Q: The target is a nucleoside triphosphate pyrophosphohydrolase from Gammaproteobacteria: MNQIDRLLTIMQRLRDPENGCPWDKEQTFATIAPYTLEETYEVLDAIAREDFDDLRGELGDLLFQVVFYAQMAQEEGRFDLMIFALLLAIN

The starting design is an antibody Fv: VH: QITLKESGPTLVKPTQTLTLTCTFSGFPYGASDFEYSWIRQPPGKALEWLASINGEDQKYNNPSLKSRLTVTKDTSKNQVVLTMTNMDPVDTATYYCARVRFKGFGSYMFGVWGQGTLVTVSS VL: DIQMTQSPSSLSTSVGDRVTITCRASQGISGAVAWYQQKPGKAPKLLIYAASNLHSGVASRFSGSGSGTDFTFTISSLQPEDVATYFCQQSYSTTWTFGQGTKLEIK

Backbone model:
Amino acid sequence: MNQIDRLLTIMQRLRDPENGCPWDKEQTFATIAPYTLEETYEVLDAIAREDFDDLRGELGDLLFQVVFYAQMAQEEGRFDLMIFALLLAIN
Amino acid sequence: QITLKESGPTLVKPTQTLTLTCTFSGFPYGASDFEYSWIRQPPGKALEWLASINGEDQKYNNPSLKSRLTVTKDTSKNQVVLTMTNMDPVDTATYYCARVRFKGFGSYMFGVWGQGTLVTVSS
Amino acid sequence: DIQMTQSPSSLSTSVGDRVTITCRASQGISGAVAWYQQKPGKAPKLLIYAASNLHSGVASRFSGSGSGTDFTFTISSLQPEDVATYFCQQSYSTTWTFGQGTKLEIK
Repeated sequence: MNQIDRLLTIMQRLRDPENGCPWDKEQTFATIAPYTLEETYEVLDAIAREDFDDLRGELGDLLFQVVFYAQMAQEEGRFDLMIFALLLAIN
Repeated sequence: QITLKESGPTLVKPTQTLTLTCTFSGFPYGASDFEYSWIRQPPGKALEWLASINGEDQKYNNPSLKSRLTVTKDTSKNQVVLTMTNMDPVDTATYYCARVRFKGFGSYMFGVWGQGTLVTVSS
Repeated sequence: DIQMTQSPSSLSTSVGDRVTITCRASQGISGAVAWYQQKPGKAPKLLIYAASNLHSGVASRFSGSGSGTDFTFTISSLQPEDVATYFCQQSYSTTWTFGQGTKLEIK
């Protein structure tokens, strides 16, 4: 099992209605959106400071945001991470 | 980044209702869409989370104080307002407004804090 | 509520020493722990999030580790400006709670 599959599994568990994190399972696209913008600024700030250890962490946090959106979309029957990646590969 | 400032009375009599206002500014996009919390700290004691309100106006209260707390947001004024009823001398504390930061994996923390305002409850 | 119990409650040590503070959750919280520094008369300052991640702009001598119920905060080499009270905070449960704090002083 690759590390992306591990992340997807963890995300599903965090949002599990019964046993998930109480706060993670209540998040919506609208409540997450401002944090995606903030995380993008953190990435840019790390680049500007040439702090590549911080950049690694901030990119991980940004990737987590993408996976979080994919999980919420899957729960609503809209799309998942795999179809998301396929659309990028075709275009 | 977002900056926060608490305002309101510094002295309240027992049984009165406390109203505190947090004014937030900064961040060029969607400052009102973040989640904001009220946290208090009695002198020399631990911090206590009181209430939060998110960008969709969903509200969460500490259950030990639930019936006494109301949190609201006025997006036109960039304000979050805490109302706490039936104040008692044990409620004397510094009251902070803070912005919630979300980093995933159940990790919610307070990355930006106001300076705090001391509220004394006495006759 | 999840209780966060810190140890020790106070600590006095020398500049340059390694400082270790622990926080124990009354039940499993995965890695949902943050650590704060608070100086007298000031609001807390976030140092560590998600148990082990350094907040932006925080000095590298600060670190965190742990998962589940047992968490550790470390200052690798104590500096004079590190005199403060340190708190842990959990965000896993429906009620967010803080540790009682560890007051750090220099001998």

How does it sit on the target?

A: Every structure and binding change here comes from a computational assessment of predicted interfaces, not from measurement. H: and L: mark the binder's heavy and light chains, each numbered sequentially, and residues without a prefix are the target's.

CDR-H3 makes many of the contacts. H:Phe102 and H:Phe105 lie against hydrophobic residues on the target's helices, while H:Arg99, H:Arg101 and H:Lys103 pair with acidic side chains. CDR-H1 covers the stretch from Pro34 to Tyr41, and CDR-L3 meets Pro22 and Trp23. This design is the first reference, meaning the best so far, against which a variant is compared.

Q: How does H:F34Y rate as a change to binding?

A: H:Phe34, in CDR-H1, rests against target Pro34, Tyr35 and Glu38. The mutation is predicted to be neutral, so the reference stays. Tyrosine keeps that packing and hydrogen-bonds to the Pro34 backbone, while H:Lys103 gains a salt bridge to Glu42. The new bonds may only repay the cost of taking polar groups out of water.

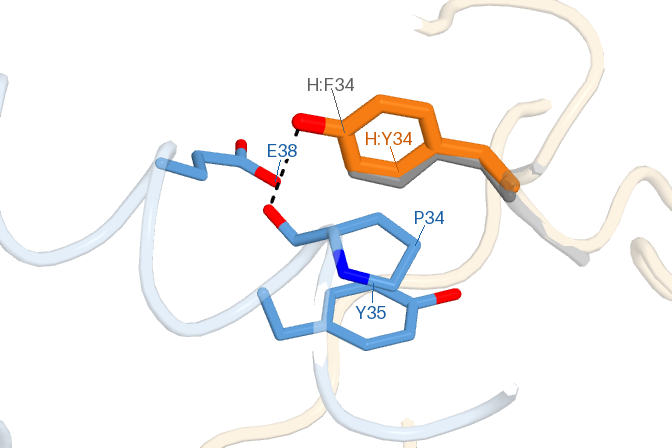
H:F34Y, with the old side chain gray, the new one orange, and target Pro34, Tyr35 and Glu38 blue. Only one of the repeated predictions is pictured each time, with dashes for its possible hydrogen bonds; the discussion ignores those that don't recur across predictions.

Q: Does L:T94D improve binding to the target?

A: L:Thr94, in CDR-L3, touches target Pro22. The prediction is roughly neutral, and the mutation is left behind. Aspartate touches the same proline, and H:Tyr108 gains a hydrogen bond to Gln27. The added charge finds no partner, which may be why it brings nothing.

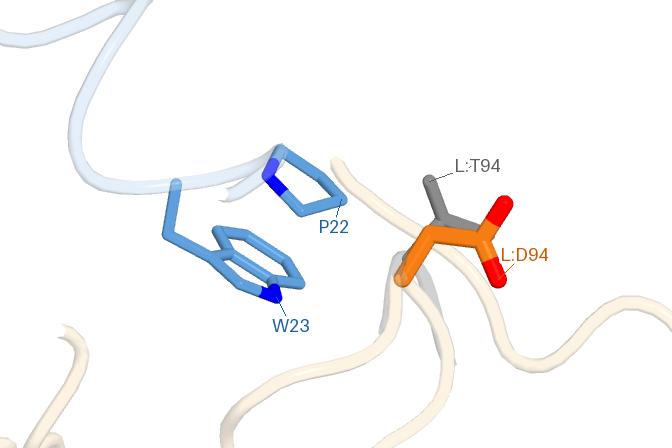
L:T94D beside target Pro22 and Trp23.

Q: Is H:F34W/H:E35W better, worse or the same as the reference?

A: H:Phe34 sits on target Pro34, Tyr35 and Glu38, and its neighbor H:Glu35 has a backbone hydrogen bond to Tyr35. Predicted binding is about the same, so neither mutation is kept. H:Trp34 retains the old contacts, and H:Trp35 lies against Trp23 and Tyr35. However, H:Phe27 leaves Tyr41 and H:Arg101 loses its salt bridge to Glu39, so gains and losses may cancel.

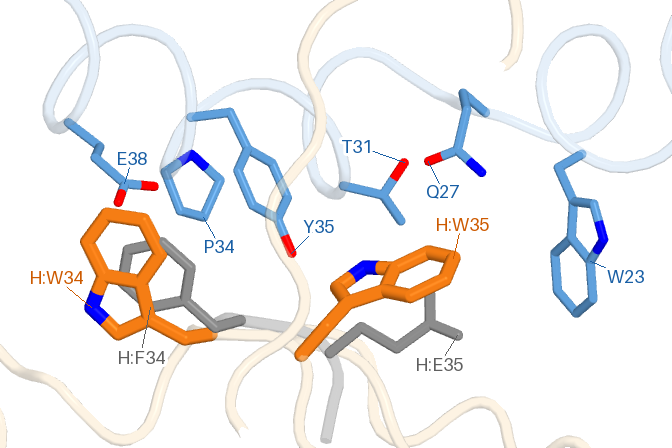
H:F34W/H:E35W with target Trp23, Pro34, Tyr35 and Glu38.

Q: Rate H:F34W on its own.

A: It replaces the same ring over target Pro34, Tyr35 and Glu38, and is predicted to be harmful. No reliable pose emerges, and it is dropped. Tryptophan may be too bulky here, and the comparison suggests that H:E35W compensates for it in the pair.

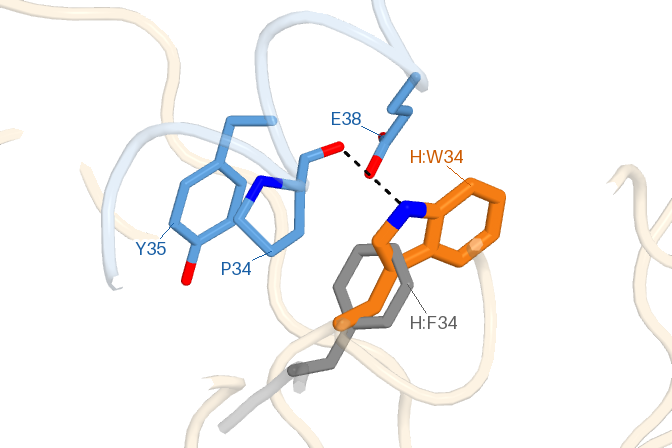
H:F34W against target Pro34, Tyr35 and Glu38.

Q: Does H:F102D/L:S56R improve binding?

A: H:Phe102 nestles among target Ile32, Tyr35, Phe64 and Phe68, while L:Ser56, in CDR-L2, hydrogen-bonds to Arg49. Predicted binding is far worse, and the pair is discarded. The binder cannot be placed with confidence. Burying a carboxylate in a hydrophobic pocket is a plausible cause, though the two mutations are not separated.

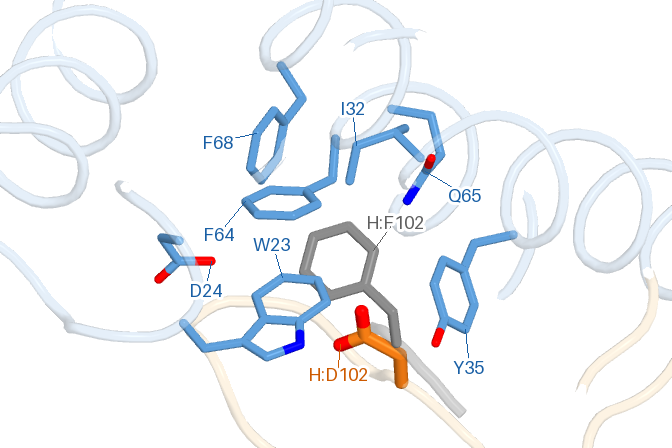
H:F102D among target Ile32, Tyr35, Phe64 and Phe68.

Q: How does H:R99Q compare with the reference?

A: H:Arg99, in CDR-H3, forms a salt bridge with target Glu38. The variant is modelled as about equal and is not adopted. Glutamine hydrogen-bonds to Glu38, H:Lys103 gains a salt bridge to Glu42, and H:Arg101 loses its bridge to Glu39. A neutral polar partner seems sufficient at this position.

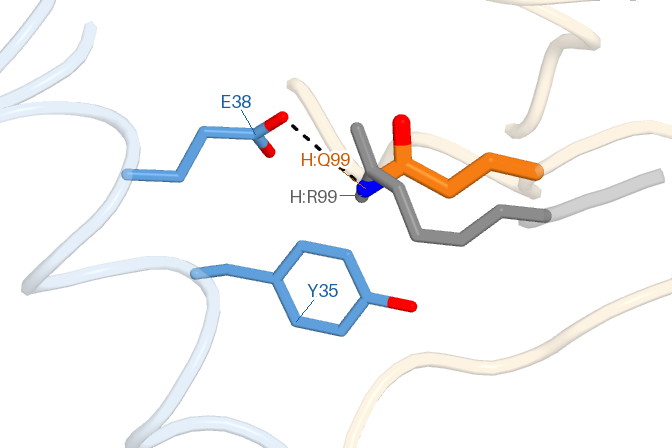
H:R99Q near target Tyr35 and Glu38.

Q: How would you rate H:F102E/H:G106R?

A: Both are in CDR-H3, where H:Phe102 fills the hydrophobic pocket and the H:Gly106 backbone hydrogen-bonds to target Asp24. The pair is predicted to be very harmful and is set aside, with no dependable pose to inspect. Glutamate may suit the pocket poorly, and arginine may crowd a turn that needs glycine's flexibility.

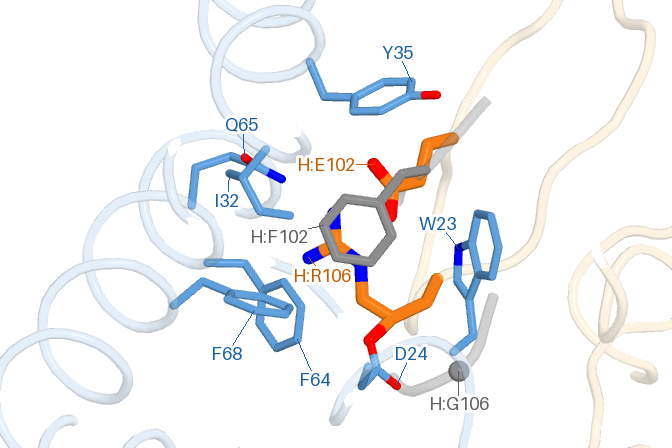
H:F102E/H:G106R with target Asp24, Ile32, Tyr35, Phe64 and Phe68.

Q: Does H:R101H help binding?

A: H:Arg101 lies along target Glu38 and forms salt bridges with Glu38, Glu39 and Glu42. Computed binding is far worse, so arginine stays. The variant's pose is uncertain, but histidine is shorter and mostly uncharged, and probably cannot satisfy this cluster of glutamates.

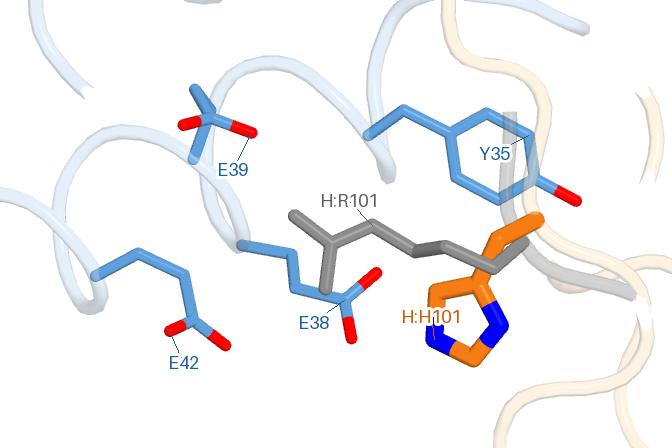
H:R101H laid onto the reference's pose, with target Tyr35, Glu38, Glu39 and Glu42.

Q: Is H:F34L/H:K103E better, worse or the same?

A: H:Phe34 covers target Pro34, Tyr35 and Glu38, and H:Lys103 pairs with Glu39, Glu58 and Asp61. The prediction is worse, and the reference holds. No clear binding arrangement emerges. Reversing a charge among those acids would likely cause repulsion, although losing the aromatic ring could also contribute.

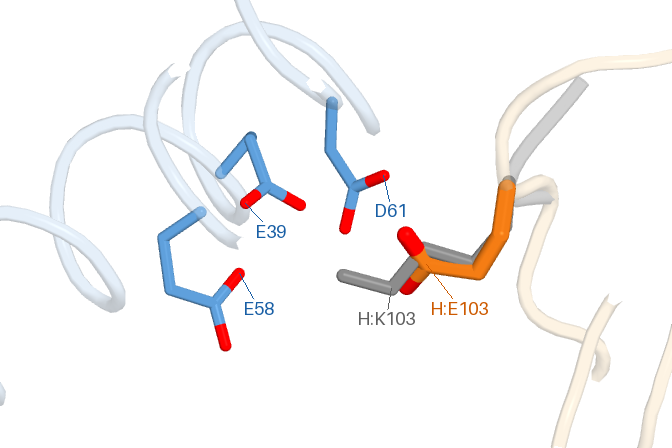
H:K103E with target Glu39, Glu58 and Asp61.

Q: Rate H:F102V/H:G106K as a modification.

A: This replaces the ring among target Ile32, Tyr35, Phe64 and Phe68, along with the glycine bonded to Asp24. It is expected to be very harmful and is rejected. Without a trustworthy pose the reason is an inference: valine is hydrophobic but may underfill the pocket, lysine may distort the loop, or both.

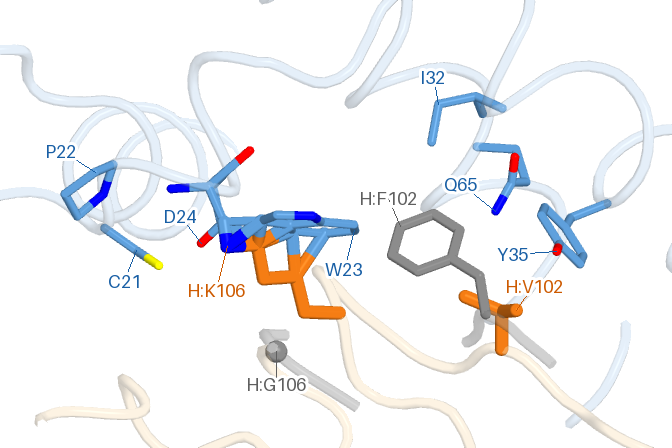
H:F102V/H:G106K near target Trp23, Asp24, Ile32 and Tyr35.

Q: Does L:Y49I improve binding?

A: L:Tyr49 is a framework residue that hydrogen-bonds to target Asp61. Predicted binding is worse, so tyrosine remains. The modelled placement is unreliable. Isoleucine cannot make that bond, but the loss of the ring, which may support the neighboring loops, could matter as much.

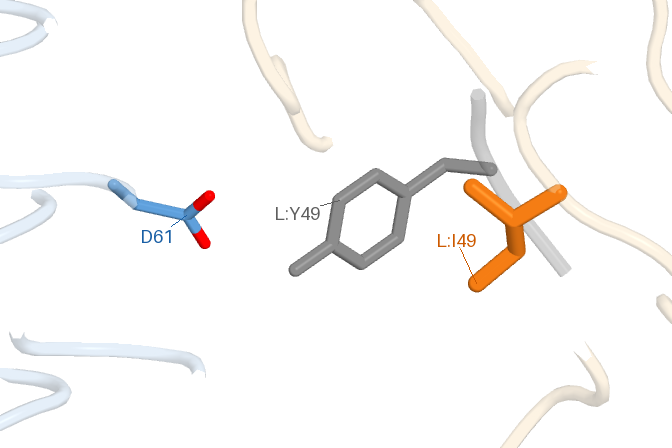
L:Y49I beside target Asp61.

Q: Is H:E35Q better than the reference, worse or the same?

A: H:Glu35 meets target Tyr35 through a backbone hydrogen bond. The variant is predicted to be better and becomes the reference. Glutamine keeps that bond and H:Phe27 loses contact with Tyr41, so the contacts do not explain the gain. Removing a negative charge near an acidic surface may help, which would also fit the apparent compensation by H:E35W.

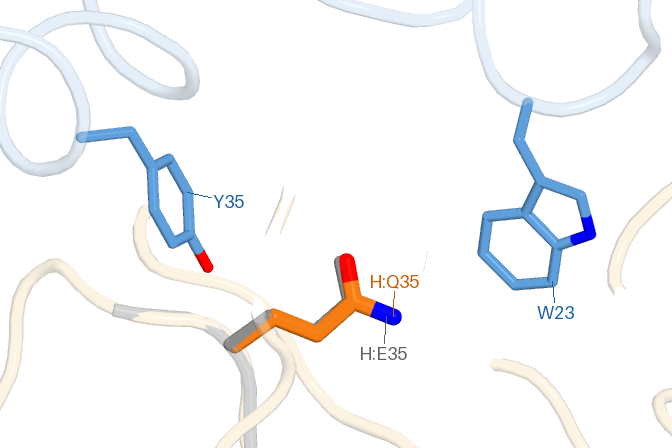
H:E35Q with target Trp23 and Tyr35.

Q: With H:E35Q in place, how does H:Y29W/H:Q58K rate?

A: H:Tyr29, in CDR-H1, leans on target Leu37, and H:Gln58, in CDR-H2, only grazes Glu26. The pair is predicted to be neutral and is not carried forward. Tryptophan stays on Leu37, lysine forms a salt bridge with Glu26, and H:Glu56 settles against Thr28. These contacts may be too peripheral to add much.

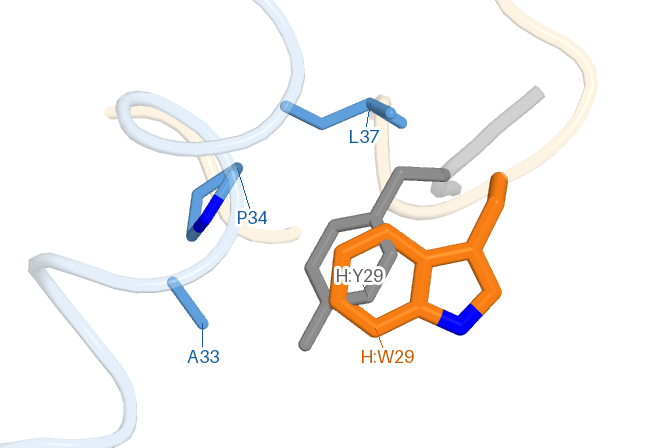
H:Y29W near target Ala33, Pro34 and Leu37.

Q: Does H:F102Y/L:Y92R improve binding?

A: H:Phe102 occupies the pocket of target Ile32, Tyr35, Phe64 and Phe68, while L:Tyr92, in CDR-L3, hardly reaches Pro22. Predicted binding is far better, and both mutations join H:E35Q in the reference.

H:Tyr102 keeps the pocket contacts and adds packing and a hydrogen bond with Asp24. L:Arg92 hydrogen-bonds to the Gly20 backbone and lies against Cys21. Elsewhere, H:Glu56 gains packing with Thr28 and H:Tyr108 bonds to Gln27. The backbone bonds from H:Gln35 and H:Val100 to Tyr35 disappear, as does the bond from L:Tyr49 to Asp61.

Tyrosine plausibly suits a hydrophobic pocket with a polar rim, and arginine has the length to reach the target's loop. Neither is tested alone, so the credit belongs to the pair.

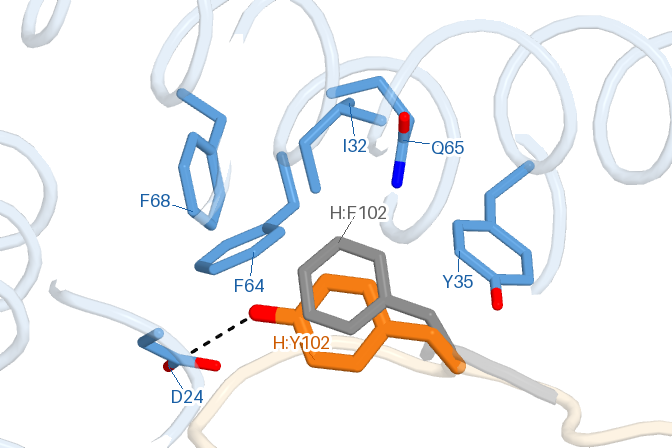
H:F102Y among target Asp24, Ile32, Tyr35, Phe64 and Phe68.

Q: On this reference, is H:F34Y better, worse or the same?

A: H:Phe34 still contacts target Pro34, Tyr35 and Glu38. Computed binding is about the same, so phenylalanine stays. Tyrosine again preserves the packing and bonds to the Pro34 backbone, suggesting that the ring matters more than the hydroxyl.

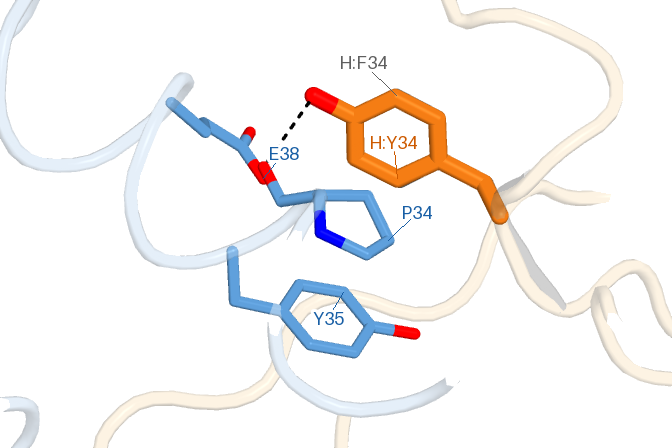
H:F34Y beside target Pro34, Tyr35 and Glu38.

Q: Rate H:F105M for binding.

A: H:Phe105, in CDR-H3, presses against target Leu7, Ile10 and Phe64. The predicted effect is neutral, and the reference is unchanged. Methionine keeps Ile10 and Phe64 and trades Leu7 for Leu14. This patch appears to accept a flexible hydrophobic side chain as readily as a ring.

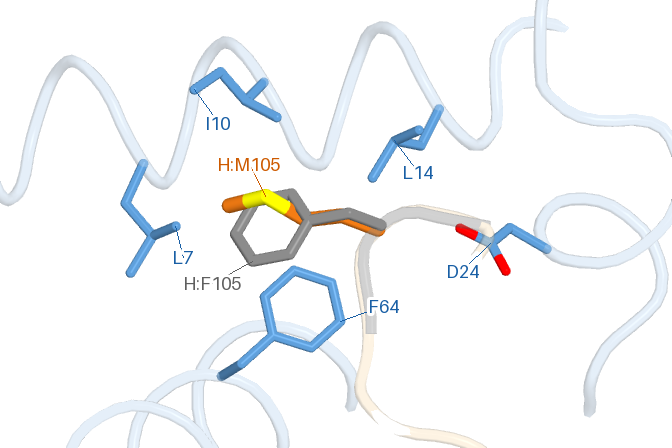
H:F105M with target Leu7, Ile10, Leu14 and Phe64.

Q: Does H:P28S/H:F105M improve binding?

A: H:Pro28, in CDR-H1, just brushes target Tyr41, and H:Phe105 meets Leu7, Ile10 and Phe64. The prediction is roughly neutral, so neither mutation is taken up. Serine makes no lasting contact, while methionine holds Ile10 and Phe64. The proline probably contributes little to the interface.

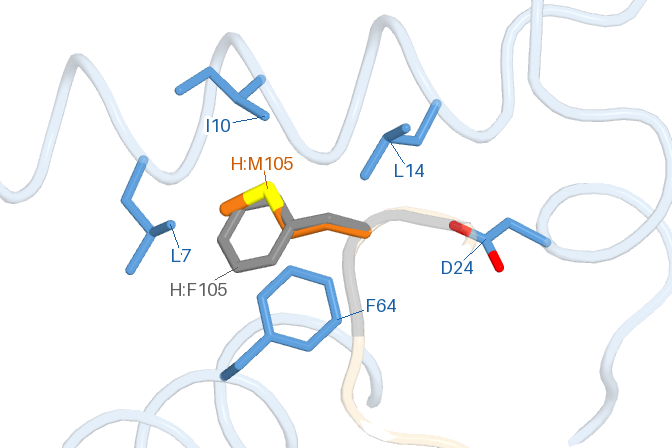
H:F105M in the paired variant, near target Leu7, Ile10, Leu14 and Phe64.

Q: Which design is best overall?

A: It is the one carrying H:E35Q/H:F102Y/L:Y92R: VH: QITLKESGPTLVKPTQTLTLTCTFSGFPYGASDFQYSWIRQPPGKALEWLASINGEDQKYNNPSLKSRLTVTKDTSKNQVVLTMTNMDPVDTATYYCARVRYKGFGSYMFGVWGQGTLVTVSS VL: DIQMTQSPSSLSTSVGDRVTITCRASQGISGAVAWYQQKPGKAPKLLIYAASNLHSGVASRFSGSGSGTDFTFTISSLQPEDVATYFCQQSRSTTWTFGQGTKLEIK

It is predicted to bind far better than the starting design, with moderate confidence in the modelled interface.

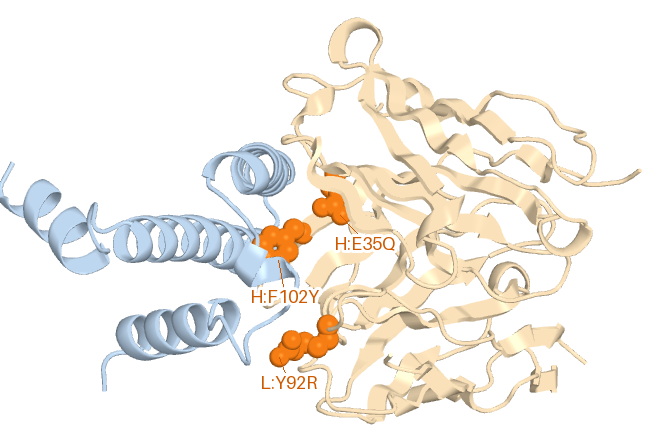
The final complex, with the target pale blue, the binder pale orange and the side chains that differ from the start as orange spheres.

Q: What does this target want from a binder?

A: The predictions favor a CDR-H3 that combines hydrophobic packing with positive charge. They favor an aromatic ring at H:102 in the pocket of target Ile32, Tyr35, Phe64 and Phe68, best as a tyrosine reaching Asp24, together with L:Arg92 at the target's Gly20 loop. Long, positive side chains at H:101 and H:103 suit the acidic patch, and neutral glutamine is preferred to glutamate at H:35. H:Tyr60, H:Tyr108 and L:Trp96 surround target Trp23 in both the starting and final designs, though no variant tests them.

There is predicted latitude for phenylalanine or tyrosine at H:34, phenylalanine or methionine at H:105, and arginine or glutamine at H:99. An extra hydrogen bond or salt bridge often brings no computed gain.

The predictions argue against histidine at H:101, isoleucine at L:49 and tryptophan alone at H:34. They also disfavor acidic or small residues at H:102, long basic replacements for H:Gly106 and charge reversal at H:103, although that evidence comes only from paired mutations.